The site considered here, on a large secreted protein from Mycobacteriaceae (possibly a single domain of it), mixes greasy loop residues with polar side chains and exposed backbone. A binder has to cover the hydrophobic parts without leaving the polar groups short of partners. The binder is a 123-residue nanobody, numbered sequentially along its chain and not by an antibody scheme. All structures and effects are computed, by comparing predicted interfaces, and none is measured.

Target sequence: MRTLLALTAAVLAVSTAPAASAETAVLPERPGGAGVVFTDNPAIVDPLPMRAESFSRVADDRAVAVHFTTGTPQCYGVHATVAETPETVTVDLRSGTLPEAVGQACILIAVAGTVDVPLQNPLGARQVLTAF

Starting nanobody: QVQLVESGGGLVQAGGSLRLSCTASGRTSSIKAMAWFRQAPGKERDRVSAIDLSSGTTWYHDSVKGRFTISRDNAKNTVYLQMNSLKPEDTAVYYCAASRTSSLSRPLGGFYWGQGTQVTVSS

Predicted complex (target, then binder):
């Protein structure tokens, strides 16, 4: 007679610590300015949330130009991601130090900047939001 | 959201003084530092002074050291910029900024910005 003790391991889905409080706001549409063009950089060091200020449409409607204020592009970079629904596009914009600028003395100016953020679907009539 | 309202700008003769105020409202518990920036026509928006709201640690641009003093009133969610011995070169729009980071050495962490207040220093 074989007695199999089946130990059912309950997989506890450990909910990690509560997410930091995130806010969203409507990102107003504004004409594109003469801001410094940043290229999306996922390698920035110590990234922190940054509130986008506005957006502009681009010609093919498959990206948004996101406008912000950050530090000089010689020392600082940005990283943007999006979450899309049929009704909204939510931009998550981060700023951080360029890897090559870590430990350097950087000039402390505020620079008007822009970054093109690709979309999976055309923007259409969807509302654009900024997470921060 | 955080809203910032500046006041105290105006016209003043060289050698005079002004005091700027910036009051934060909304979700102010997320603000760790506040700063003053200024921008003259055709120039970049430079940081003039900053204060860590917890420690009271201050920072000043060399061009204003000894003339400008930043201070805070945490109970009122307000920072002040006392500007003494004003020069024509101090003429600019002054912007209040708030940061979710306490690092005064980095312009990071997403700034909230006020609409600015004009300071004009005549010779």
């Amino acid at each position: 007679m074989r007695t199999l003790l089946a130990l059912t391991a309950a997989v506890l889905a450990v909910s990690t610590a509560p997410a930091a409080s995130a806010e969203t706001a409507v990102l107003p549409e504004r004409p594109g300015g003469a801001g410094v063009v940043f290229t999306d950089n996922p390698a920035i060091v110590d990234p922190l949330p940054m509130r986008a200020e506005s957006f502009s449409r681009v010609a093919d409607d498959r990206a948004v130009a996101v406008h912000f204020t950050t530090g000089t592009p010689q020392c600082y970079g940005v990283h943007a991601t999006v979450a899309e629904t049929p009704e909204t596009v939510t931009v998550d914009l981060r700023s951080g130090t360029l890897p090559e600028a870590v430990g350097q003395a950087c000039i402390l100016i505020a620079v008007a900047g822009t970054v093109d953020v690709p979309l999976q679907n055309p923007l259409g009539a969807r509302q654009v939001l900024t997470a921060f | 959201q955080v809203q910032l309202v500046e006041s105290g700008g105006g016209l003043v003769q060289a050698g005079g003084s002004l005091r700027l105020s910036c009051t934060a409202s909304g979700r102010t518990s997320s603000i760790k530092a506040m700063a003053w920036f200024r921008q003259a026509p055709g120039k970049e928006r430079d940081r003039v002074s900053a204060i860590d709201l917890s420690s009271g640690t201050t920072w000043y641009h060399d061009s204003v050291k000894g003339r400008f003093t930043i201070s805070r009133d945490n109970a009122k969610n307000t920072v002040y910029l006392q500007m003494n011995s004003l020069k024509p070169e101090d003429t600019a729009v002054y912007y209040c900024a708030a940061s979710r980071t306490s690092s005064l050495s980095r312009p990071l962490g997403g700034f909230y910005w006020g609409q600015g207040t004009q300071v004009t220093v005549s010779s």

In the starting model, the binder's framework residues Arg45 and Arg47 form backbone-to-backbone hydrogen bonds with target Ala110 and Leu108, respectively, while Phe37, Glu44 and Trp113 pack against the same target loop. The binder's CDR3 loop reaches target Leu48, Arg51, Tyr76 and Phe132. Each round is compared with the parent sequence, the best design up to that point. All mutations are in the binder, and in CDR3 unless stated otherwise. Both chains have a Leu108.

Round 1 tests Arg106Gln/Leu108Asp. Arg106 hydrogen-bonds to the backbone of target Asp46, and binder Leu108 grazes target Leu48 and Ser95. The variant scores below the parent sequence, and no reliable pose emerges. A carboxylate beside a leucine may be unwelcome, though the two mutations cannot be separated.

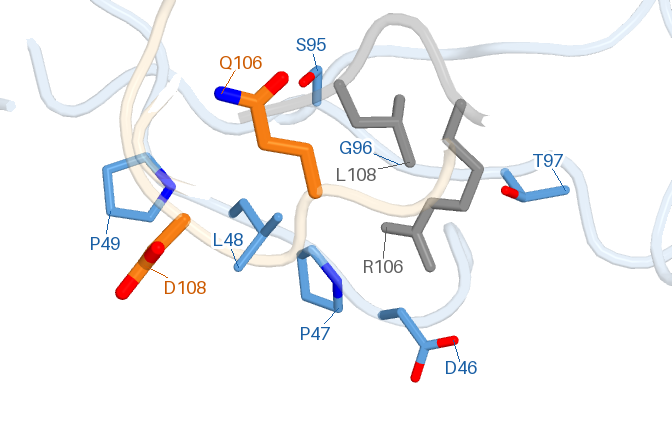
Arg106Gln/Leu108Asp laid onto the parent pose near target Asp46, Leu48 and Ser95, with old side chains gray, new ones orange and target residues blue. In every panel, a dashed line is a polar contact in that particular model; only those that persist from model to model count as bonds in the text.

Round 2 introduces Ser105Tyr/Tyr112Leu. Ser105 lightly touches target Tyr76 and Leu108, while Tyr112 packs against target Arg51 and Phe132. Computed binding stays about level, and the parent sequence is retained. Tyr105 only brushes target Leu108, Leu112 only brushes Arg51, and the hydrogen bond from Arg106 disappears. Those lost contacts may matter little, or be offset in ways the model does not make obvious.

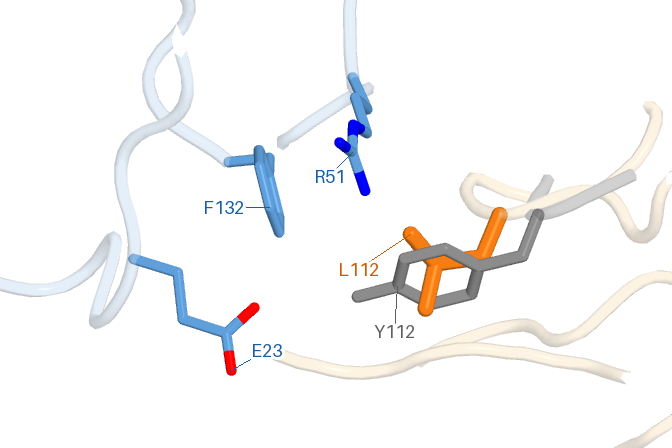
Tyr112Leu beside target Glu23, Arg51 and Phe132.

In round 3, Arg106Ser/Pro107Phe/Gly110Pro alters the arginine bonded to target Asp46, a proline packed on target Tyr76 and Leu108, and a glycine skimming target Pro49, Met50 and Arg51. Computed binding goes down. The complex cannot be placed with confidence; moving a proline along the loop may distort its shape.

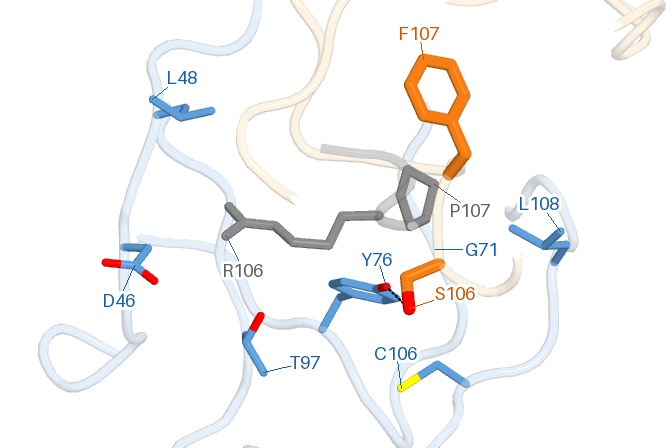
Arg106Ser and Pro107Phe near target Asp46, Tyr76 and Leu108.

Round 4 combines Trp59Phe/Ser105Gly/Gly110Asp. Trp59, in CDR2, packs on target Leu108; Ser105 sits at the edge of that leucine, and Gly110 lies along target residues 49 to 51. This design scores below the parent sequence and has no dependable pose. The smaller ring might cover the leucine less well, or the aspartate might be hard to bury.

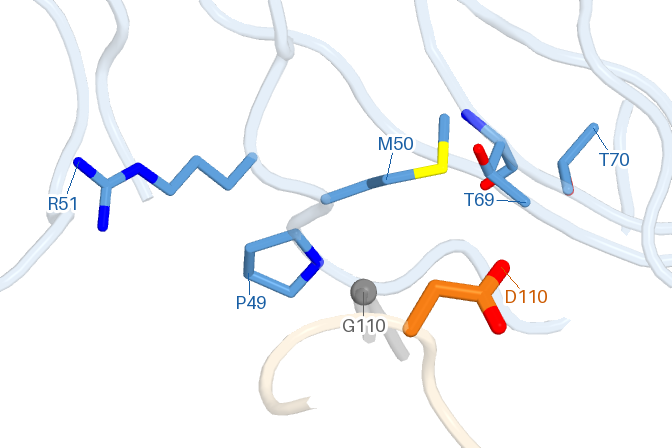
Gly110Asp near target Pro49, Met50 and Arg51.

Ser105Phe/Gly109Arg/Tyr112Thr follows in round 5. Ser105 has only its glancing contacts, Gly109 grazes target Leu48, Pro49 and Ser95, and Tyr112 rests on target Arg51 and Phe132. Computed binding goes down, leaving the pose uncertain. Since round 2 tolerates an aromatic at 105 and the loss of Tyr112, suspicion falls tentatively on the bulky charge at 109.

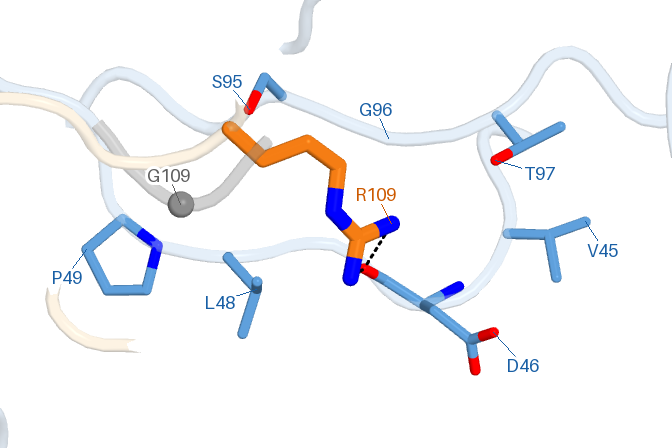
Gly109Arg near target Asp46, Leu48, Pro49 and Ser95.

Round 6 pairs Leu104Pro/Gly110Asp, at residues in slight contact with target Leu108 and target residues 49 to 51, respectively. The pair scores below the parent sequence, with no trustworthy model of the complex. Asp110 recurs from round 4, suggesting that it fits poorly despite the nearby target Arg51, but the proline could also be responsible.

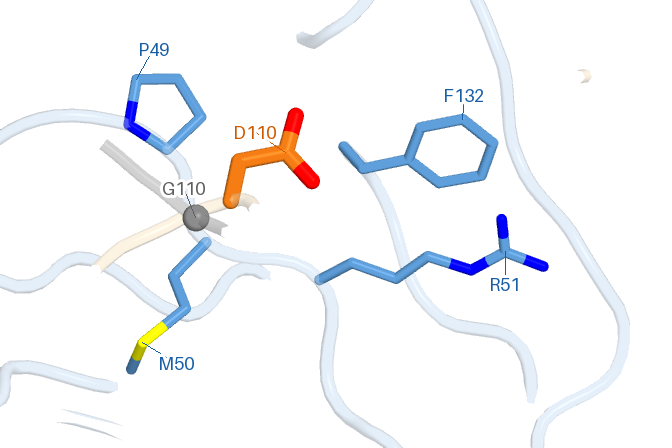
Gly110Asp with target Pro49, Met50, Arg51 and Phe132.

Round 7 makes Leu104Met/Ser105Pro. Both original residues brush target Leu108, and Ser105 also reaches target Tyr76. Computed binding goes down and the binder finds no settled position. Such light contacts do not explain the result, although proline could restrict the loop's backbone.

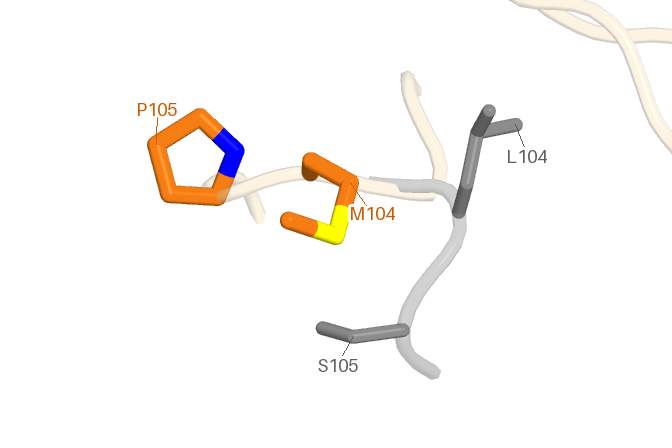
Ser105Pro and Leu104Met laid onto the parent pose, with no target residue close enough to draw.

In round 8, Thr101Asp/Leu104Lys replaces a threonine packed on target Leu48 and the leucine grazing target Leu108. The result scores below the parent sequence. No pose is reliable, but both mutations put charges near hydrophobic side chains, where shedding water is likely to be costly.

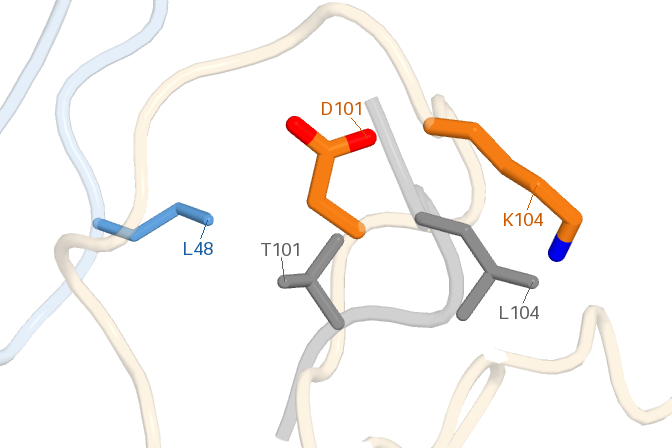
Leu104Lys and Thr101Asp, with target Leu48.

Round 9 tests Arg27Asn/Pro107Glu/Gly110Pro. Arg27, in CDR1, forms a salt bridge with target Glu23, Pro107 packs on target Tyr76 and Leu108, and Gly110 skims target residues 49 to 51. Computed binding goes down, and the arrangement of the chains is unresolved. The removed arginine, the added acid and the stiffened backbone are all possible causes.

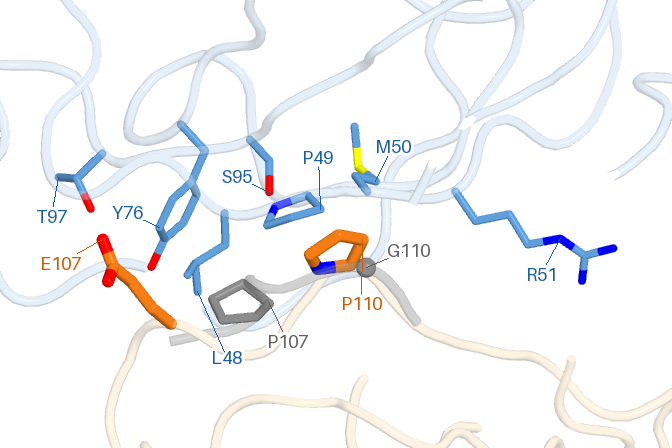
Pro107Glu and Gly110Pro laid onto the parent pose near target Met50, Arg51 and Tyr76.

Round 10 applies Arg100Asp/Arg106Ile to the arginines that pack on target Phe132 and bond to target Asp46, respectively. The variant scores below the parent sequence, without a credible pose. Aspartate lacks the long aliphatic stem that arginine can lay against a ring, which may contribute.

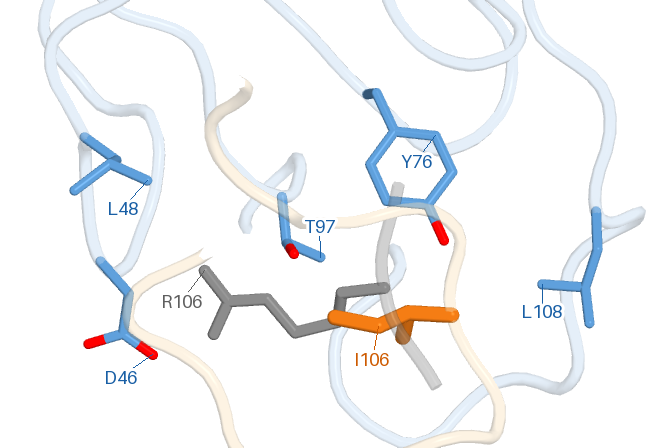
Arg106Ile near target Asp46, Leu48 and Tyr76.

Arg100Ser/Leu108Phe/Gly109Arg makes up round 11. Arg100 rests on target Phe132, and binder Leu108 and Gly109 both graze target Leu48 and Ser95. Computed binding goes down, with no well-defined complex. Serine offers little packing surface, and the larger residues at 108 and 109 may crowd the loop.

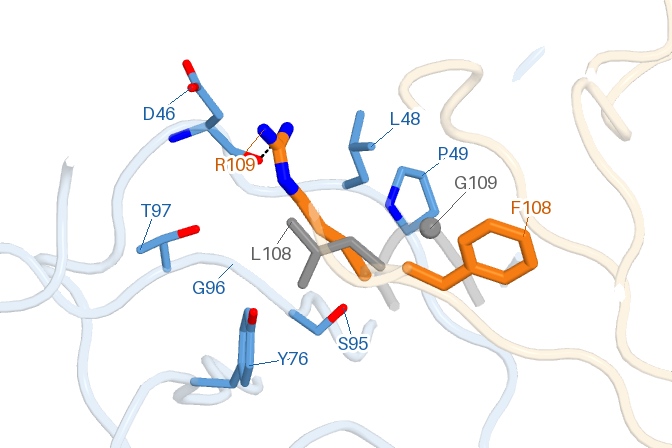
Gly109Arg and Leu108Phe near target Leu48, Pro49, Tyr76 and Ser95.

Round 12 tries Arg100Lys/Leu108Gly, again at the contact with target Phe132 and the slight one with target Leu48 and Ser95. It scores below the parent sequence, and its pose is doubtful. Keeping a positive charge at 100 is not enough in this pair, and a third consecutive glycine may leave the loop too flexible.

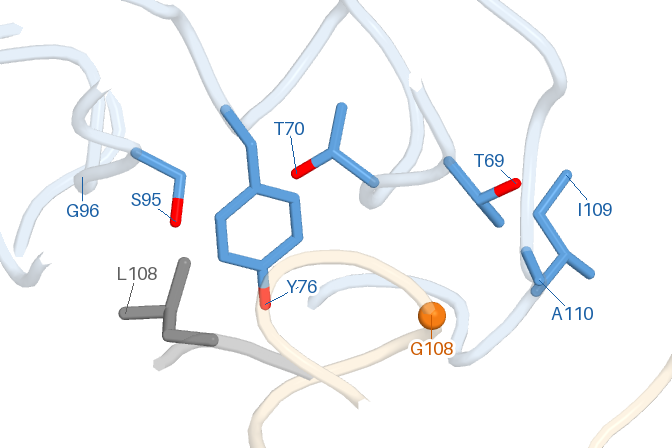
Leu108Gly laid onto the parent pose near target Thr69, Tyr76 and Ser95.

Round 13 introduces Arg106Ser/Pro107Asn/Phe111Ala. Arg106 bonds to target Asp46, Pro107 packs on target Tyr76 and Leu108, and Phe111 has no stable target contact. Computed binding goes up, and this design becomes the parent sequence. None of the new side chains holds a consistent contact, although Arg100 now packs on target Pro49. The contacts do not account well for the gain, which may come from the loop resettling. Ser106 also appears in round 3, so its neighbors seem to matter.

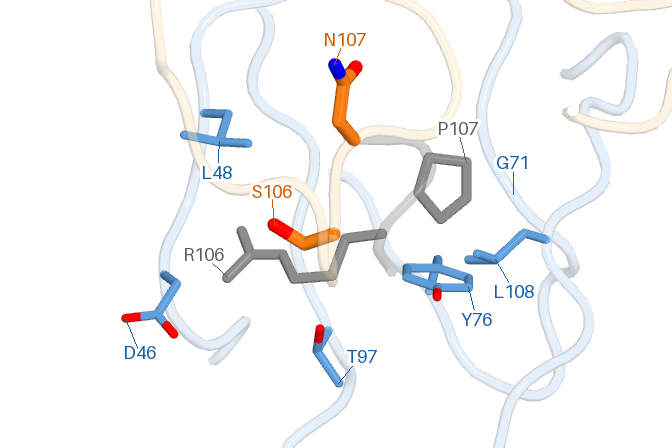
Arg106Ser and Pro107Asn near target Asp46, Tyr76 and Leu108.

In round 14, Arg100Leu/Thr101Ser changes the arginine now on target Pro49 and a threonine that by this point only grazes target Leu48. The variant scores far above the parent sequence and replaces it. Leu100 packs against target Leu48, Pro49 and Phe132, while Ser101 still just touches Leu48. New hydrogen bonds join binder Gln1 and Asn107 to the backbones of target Glu23 and Ile109, respectively, and Ala111 pairs backbone to backbone with target Arg51. Leucine plausibly suits this hydrophobic patch better than the charged or polar residues tried at 100, though its effect is not isolated from that of Ser101.

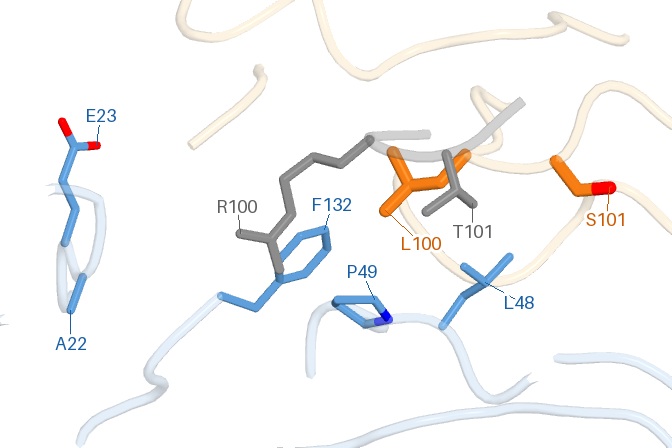
Arg100Leu/Thr101Ser near target Leu48, Pro49 and Phe132.

Round 15 tests Asn107Glu/Gly110Asn. Asn107 packs on target Tyr76, bonds to it through its own backbone, and also bonds to the backbone of target Ile109. Gly110 lightly touches target Met50, Arg51, Thr69 and Thr70. Computed binding goes down sharply, and no convincing pose remains. Glutamate is longer than asparagine and cannot donate a side-chain hydrogen bond, while a polar group at 110 may sit poorly beside the methionine.

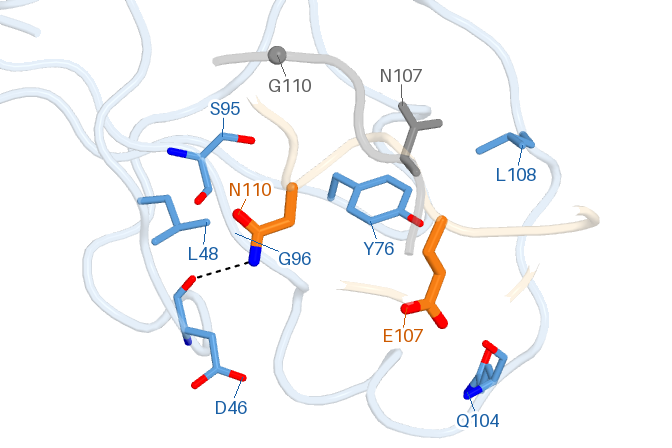
Asn107Glu/Gly110Asn near target Leu48, Tyr76 and Leu108.

Round 16 makes Leu108Ala/Gly110Leu. Binder Leu108 now has no lasting target contact, and Gly110 keeps its light ones around target Met50 and Thr69. This design scores far above the parent sequence and is adopted. Ala108 packs on target Tyr76, Leu110 brushes target Met50 and Ser95, and Asn107 gains packing on target Leu108, although Leu100 loses Leu48. A methyl group may let the loop settle against the tyrosine without glycine's floppiness, and leucine shows that 110 can accept a nonpolar side chain in this setting. Neither mutation can be credited alone.

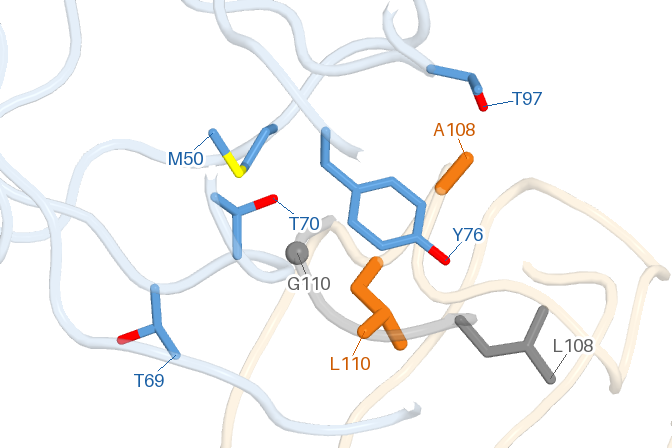
Gly110Leu and Leu108Ala near target Met50, Thr69 and Tyr76.

The best design overall is that of round 16, carrying Arg100Leu/Thr101Ser/Arg106Ser/Pro107Asn/Leu108Ala/Gly110Leu/Phe111Ala. It scores far above the starting nanobody, and its interface is predicted with confidence.

Final sequence: QVQLVESGGGLVQAGGSLRLSCTASGRTSSIKAMAWFRQAPGKERDRVSAIDLSSGTTWYHDSVKGRFTISRDNAKNTVYLQMNSLKPEDTAVYYCAASLSSSLSSNAGLAYWGQGTQVTVSS

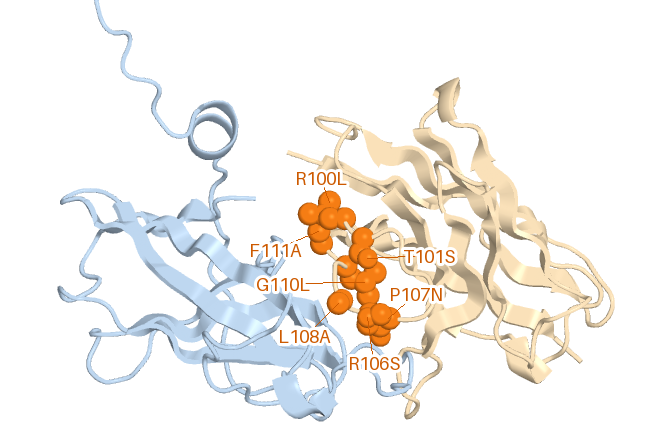
The final complex, with the target pale blue, the binder pale orange and side chains that differ from the start as orange spheres.

The predictions favor a binder that keeps its framework against target residues 108 to 110, with backbone bonds from Arg45 and Arg47 and packing from Phe37, Glu44, Trp113 and the CDR2 residue Trp59. On another part of the site, target Arg51 meets binder Gln1, Val2, Tyr112 and the backbone of Ala111. Within CDR3, they favor an aliphatic residue at 100 against target Pro49, a short amide at 107 that can bond to the backbone of target Ile109, a small nonpolar residue at 108 against target Tyr76, and leucine at 110 near target Met50. Small residues at 101, 106 and 111 accompany the predicted gains.

The modelled results argue against acids at binder positions 100, 101, 107, 108 and 110, arginine at 109, asparagine at 110, phenylalanine at 107 or 108, glycine at 108, and new prolines at 104, 105 or 110. Each is tested only alongside other mutations, so these are tendencies. Overall, the predictions favor a less charged CDR3 that combines hydrophobic packing with hydrogen bonds to the target's backbone.